Side-chain changes in a nanobody against mitochondrial acyl carrier protein 2

The starting design is a 120-residue nanobody, modelled against helices and neighbouring loops of mitochondrial acyl carrier protein 2 from a flowering plant (Magnoliopsida).

Target sequence: MAARGAMLRYLRVNVNPTIQNPRECVLPFSILLRRFSEEVRGSFLDKSEVTDRVLSVVKNFQKVDPSKVTPKANFQNDLGLDSLDSVEVVMALEEEFGFEIPDNEADKIQSIDLAVDFIASHPQAK

Starting nanobody: QVQLVESGGALVQPGGSLRLSCAASGRDFSRYRMRWYRQAPGKEREWVAYIDSSGRRILYEDSVKGRFTISRDDARNTVYLQMNSLKPEDTAVYYCAAVEGYGSPMPMYWGQGTQVTVSS

Residues are numbered sequentially along each chain, not by an antibody scheme. All structures and changes in binding described here come from computer prediction, and none from experiment.

The nanobody covers a hydrophobic patch formed by target Leu84, Val87, Met91 and Ala92, using framework Trp47, CDR2 residues Tyr50, Asp52 and Leu59, and CDR3 Tyr102. Its arginines pair with nearby acids: Arg33 and Arg35 with target Glu88, Arg56 with target Glu100, and Arg57 with target Glu94 and Asp103. Binder Ser104 and target Asn60 share a backbone hydrogen bond. Each mutant is compared with its parent, the best design so far.

What does p.Pro105Ser do in CDR3?

Prediction: The change is predicted to be deleterious. Pro105 has no steady contact with the target, yet the mutant cannot be placed reliably. Contacts do not explain this, though proline may help shape the loop in this parent.

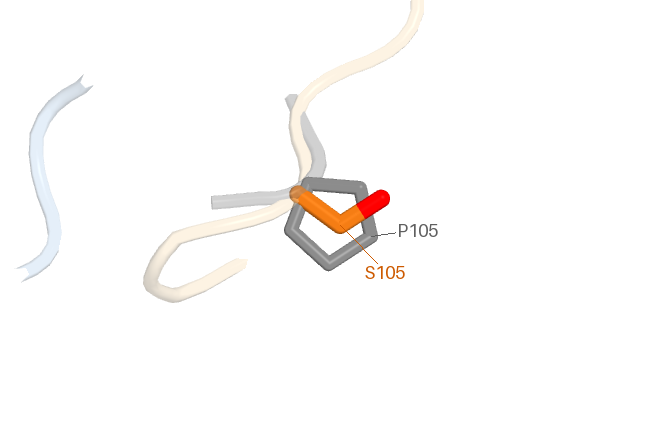
Close-up of p.Pro105Ser, with the old side chain gray and the new one orange; target residues, blue in other views, are too distant to appear. These views use one predicted model apiece and draw its polar contacts as dashes; the text goes by what most predictions agree on, which may be fewer bonds.

How does p.Tyr102Asn, also in CDR3, fare?

Prediction: The predicted effect is negative. Tyr102 rests against target Met91 and Ala92, whereas the mutant's position is uncertain. A small, polar asparagine probably cannot cover this nonpolar surface as the ring does.

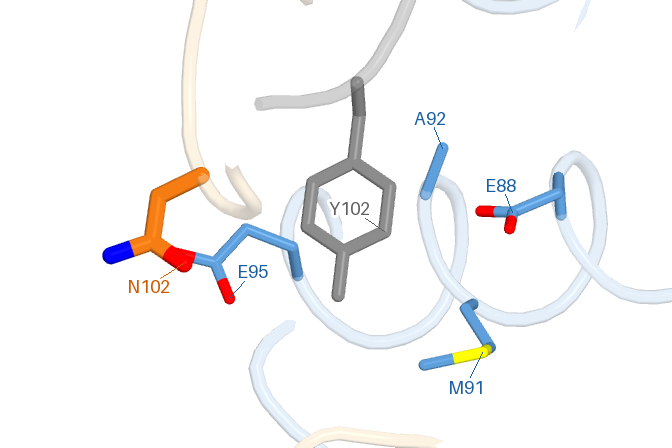
The p.Tyr102Asn change beside target Glu88, Met91, Ala92 and Glu95.

What follows from p.Gly103Leu, one residue along?

Prediction: Leucine is predicted to be deleterious. The binder's glycine only grazes target Asn60, Phe61 and Gln62, and no dependable complex emerges with leucine. There may be little room for a side chain, or the loop may need glycine's backbone freedom.

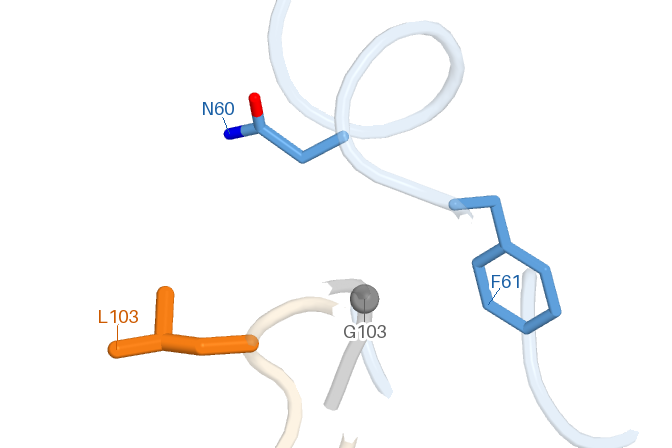
The p.Gly103Leu change with target Asn60 and Phe61.

And what of p.Gly103Trp?

Prediction: Its predicted effect is negative. Glycine's light touch on the target loop again gives way to an uncertain placement, consistent with either limited room or a need for flexibility.

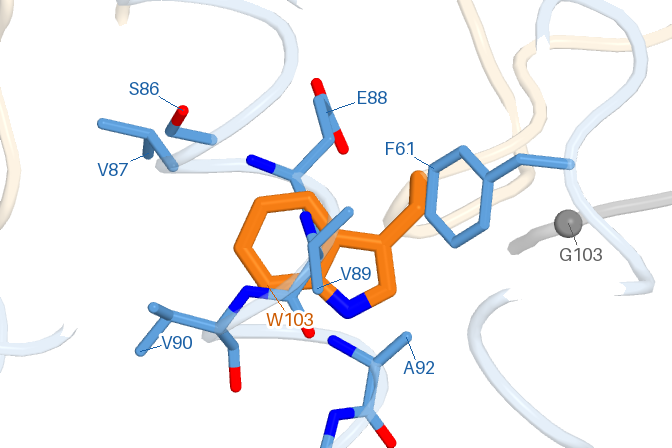
The p.Gly103Trp change among target residues including Phe61, Glu88, Val89 and Ala92.

What happens with p.Arg57Gln in CDR2?

Prediction: This mutant is predicted to be deleterious. Arg57 forms salt bridges with target Glu94 and Asp103 and a hydrogen bond to the backbone of target Ile101. With glutamine, the binding arrangement is unresolved, plausibly because a shorter, neutral side chain cannot bridge those acids.

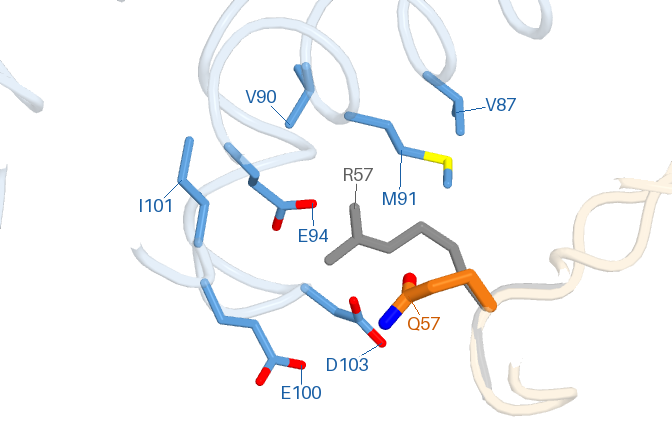
The p.Arg57Gln change near target Glu94, Ile101 and Asp103.

How does the pair p.Arg57Gly/p.Ser104Ile compare with the parent?

Prediction: The combined predicted effect is negative. Glycine removes the side chain that reaches target Glu94 and Asp103, while isoleucine adds branched bulk beside the backbone bond to target Asn60. The mutant has no trustworthy placement, and the two contributions cannot be separated.

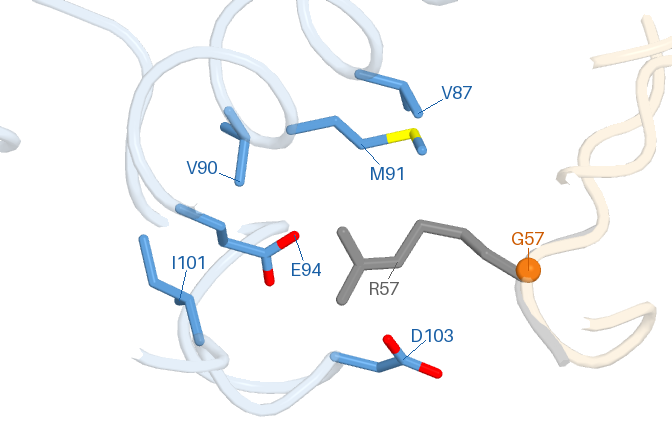
The p.Arg57Gly change with target Met91, Glu94, Ile101 and Asp103.

What is the effect of p.Arg33Lys/p.Tyr50Arg, spanning CDR1 and CDR2?

Prediction: Together they are predicted to be deleterious. In the parent, Arg33 pairs with target Glu88, and Tyr50 lies across target Leu84, Val87, Glu88 and Met91. The mutant's contacts are uncertain. Lysine may pair less well, or arginine may bring unwelcome charge to the hydrophobic patch; neither is tested alone.

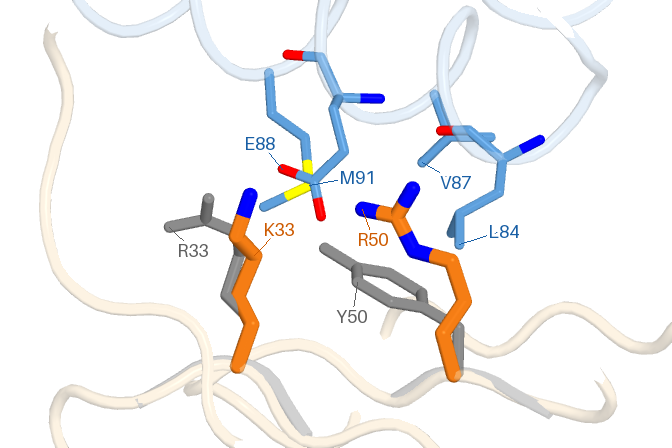
The p.Arg33Lys/p.Tyr50Arg changes facing target Leu84, Val87, Glu88 and Met91.

What does p.Tyr50Met do?

Prediction: The predicted effect is positive, and this mutant becomes the parent. Met50 keeps tyrosine's packing against target Leu84 and Met91 but gives up Val87 and Glu88. A flexible, nonpolar chain may fit this patch more comfortably than a rigid ring, despite touching less of it.

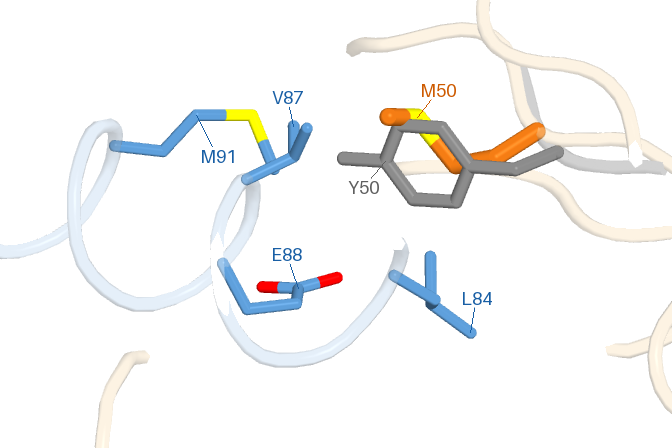
The p.Tyr50Met change facing target Leu84, Val87, Glu88 and Met91.

How does CDR3 respond to p.Ser104Met?

Prediction: Methionine here is predicted to be deleterious. The backbone hydrogen bond to target Asn60 survives, but packing shifts from Asn60 to target Gln62. The small serine may nestle against Asn60 in a way that a longer chain cannot.

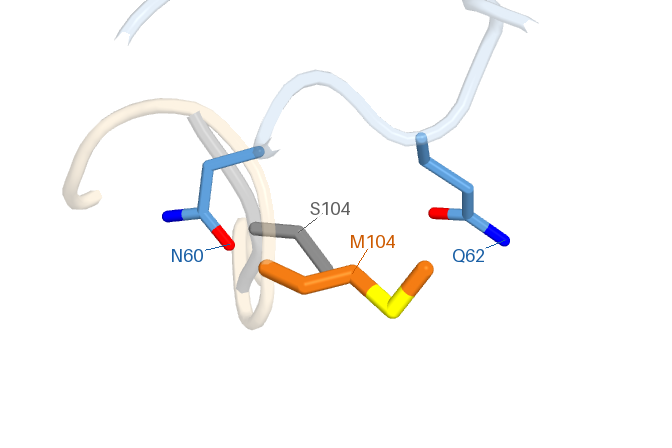
The p.Ser104Met change with target Asn60 and Gln62.

What about p.Ser104Leu at the same position?

Prediction: The predicted effect is strongly negative. Serine lies against target Asn60 and bonds to its backbone, whereas the leucine mutant finds no convincing position. As with methionine, hydrophobic bulk seems ill suited to this polar edge.

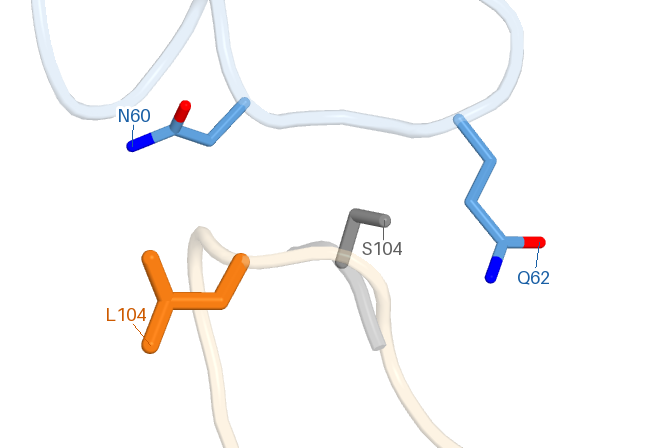
The p.Ser104Leu change with target Asn60 and Gln62.

What comes of p.Leu59Lys in CDR2?

Prediction: It is predicted to be deleterious. Leucine packs against target Leu84 and Val87, while lysine retains only Val87. A charged side chain is probably a poorer partner for these aliphatic residues.

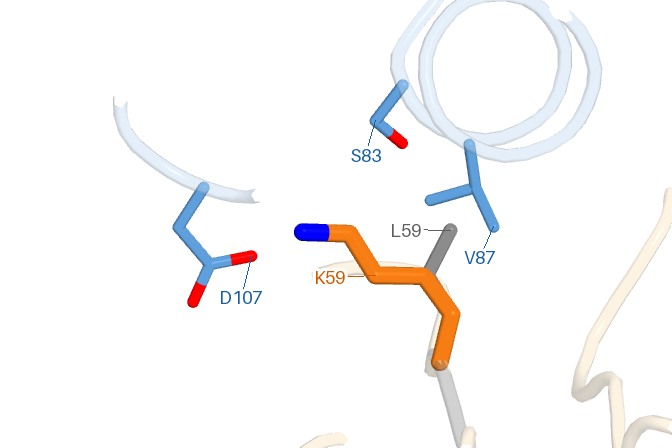
The p.Leu59Lys change near target Ser83, Val87 and Asp107.

What comes of p.Leu59Ile?

Prediction: Isoleucine is predicted to be beneficial and joins Met50 in the parent. It keeps target Leu84 and Val87 and adds Ser83. Elsewhere, binder Asp52 gains packing against target Met91 as binder Arg33 loses it. Branching closer to the backbone may improve the fit while preserving hydrophobicity.

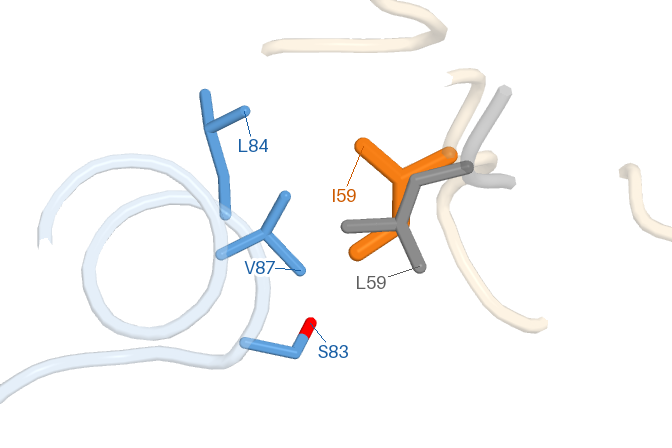
The p.Leu59Ile change near target Ser83, Leu84 and Val87.

How does p.Ser54Gly in CDR2 fare?

Prediction: The change is predicted to be neutral and is not carried forward. Neither residue steadily touches the target. Binder Arg33 shifts its packing from target Glu88 to Met91, with no evident net gain.

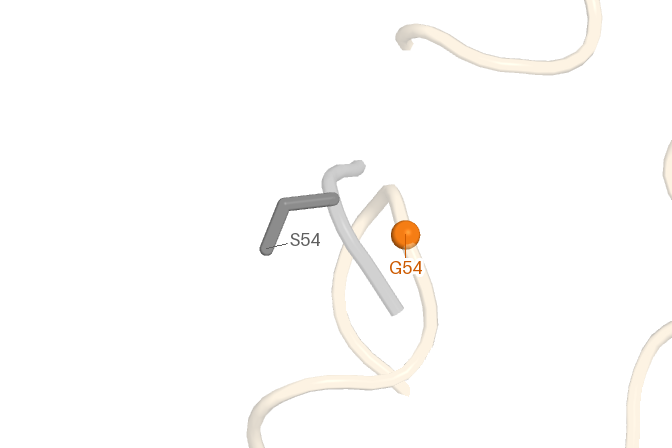
The p.Ser54Gly change, with no target residue near enough to draw.

What is the effect of p.Pro107Arg in CDR3?

Prediction: The predicted effect is positive, so Arg107 enters the parent. Neither proline nor arginine makes a lasting target contact, leaving the gain unexplained by direct interactions. Longer-range attraction to the acidic target or altered loop shape is possible.

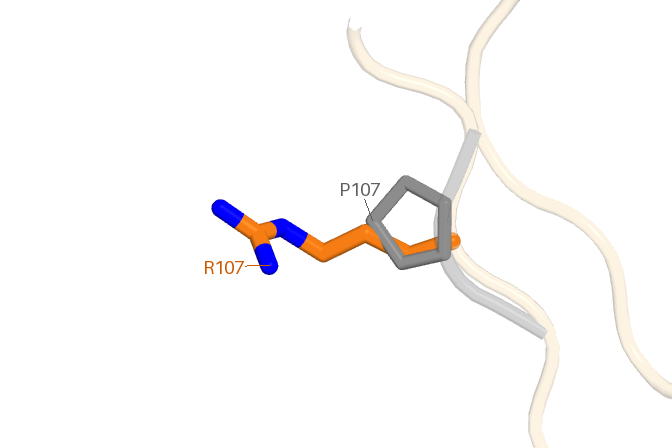
The p.Pro107Arg change, with no target residue in drawing range.

What happens with p.Arg57Pro?

Prediction: Proline is predicted to be deleterious. It loses arginine's salt bridges to target Glu94 and Asp103, the bond to Ile101 and packing against Val87 and Met91. Binder Met50 also trades target Met91 for Glu88, while binder Tyr102 trades target Phe61 and Glu88 for Glu95. Every Arg57 replacement tried is consistent with a need for a long, positive side chain.

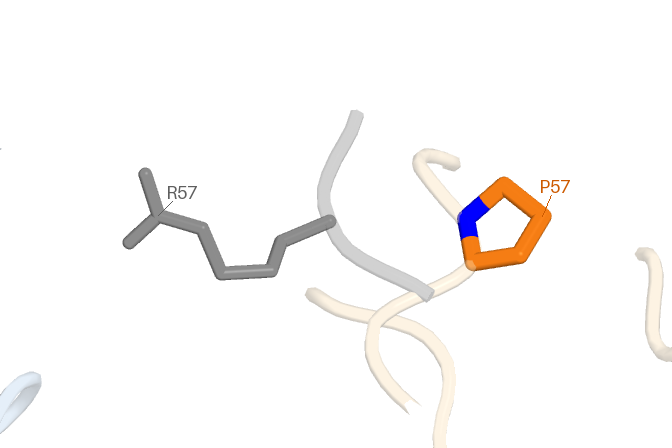
The p.Arg57Pro change, shown without target residues.

What does p.Met106Ser do in CDR3?

Prediction: Its predicted effect is negative. Methionine just brushes target Gln62, and serine makes no steady contact. So faint a contact explains little, and methionine may instead support the loop's shape.

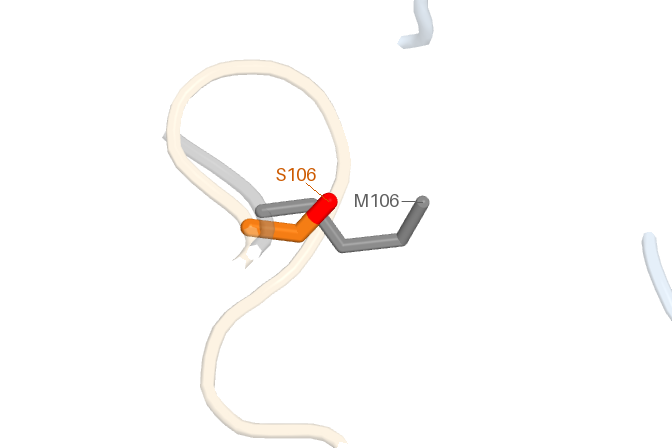
The p.Met106Ser change, with no target residue close enough to show.

How does p.Asp52Ser/p.Pro105Ser, spanning CDR2 and CDR3, compare with the parent?

Prediction: The pair is predicted to be beneficial, and both changes are kept. Binder residue 52 only skims target Met91 before and after, and residue 105 still lacks a steady contact. However, binder Ser104 gains a hydrogen bond to target Asn60, and binder Tyr102 exchanges target Glu88 for Glu95. Removing a negative charge near an acidic surface may help, but p.Asp52Ser is never tested alone. Since p.Pro105Ser alone is predicted to be deleterious in the starting design, its effect may depend on context or be outweighed here.

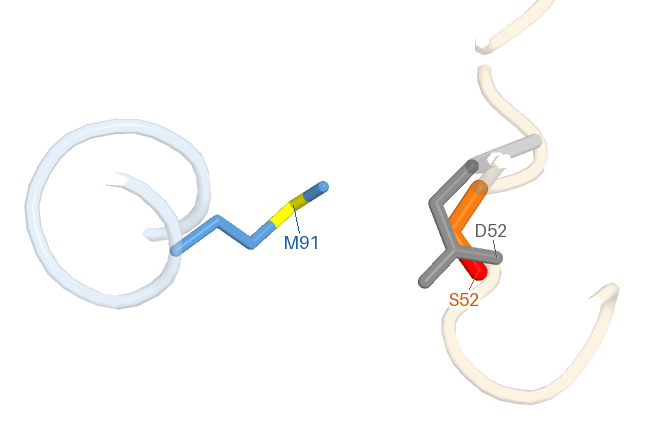
The p.Asp52Ser change beside target Met91.

The best design overall carries p.Tyr50Met/p.Asp52Ser/p.Leu59Ile/p.Pro105Ser/p.Pro107Arg. Relative to the start, the predicted effect is strongly positive, and the interface is modelled with confidence.

Final nanobody: QVQLVESGGALVQPGGSLRLSCAASGRDFSRYRMRWYRQAPGKEREWVAMISSSGRRIIYEDSVKGRFTISRDDARNTVYLQMNSLKPEDTAVYYCAAVEGYGSSMRMYWGQGTQVTVSS

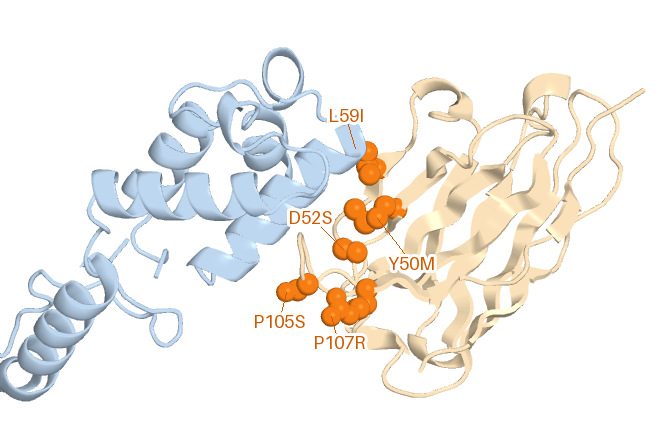
The final complex, with the target pale blue, the binder pale orange and side chains that differ from the start as orange spheres.

For this target, the predictions favor a nonpolar centre flanked by positive charge. Binder Trp47, Met50 and Ile59 cover the patch of target Leu84, Val87 and Met91, with Trp47 also hydrogen-bonding to target Asp82. The binder's aromatic Tyr102 extends that cover to target Phe61, Ala92 and Glu95. Arginines at binder positions 33, 35, 56 and 57 meet target Glu88, Glu100, Glu94 and Asp103, with the clearest evidence for Arg57. Near target Asn60, the predictions favor small binder residues, Gly103 and Ser104. They also favor Met106, Arg107 and the Ser52/Ser105 pair, for less clear reasons. They disfavor bulk at binder positions 103 and 104, charge at 59, a small polar residue at 102, and loss of Arg57.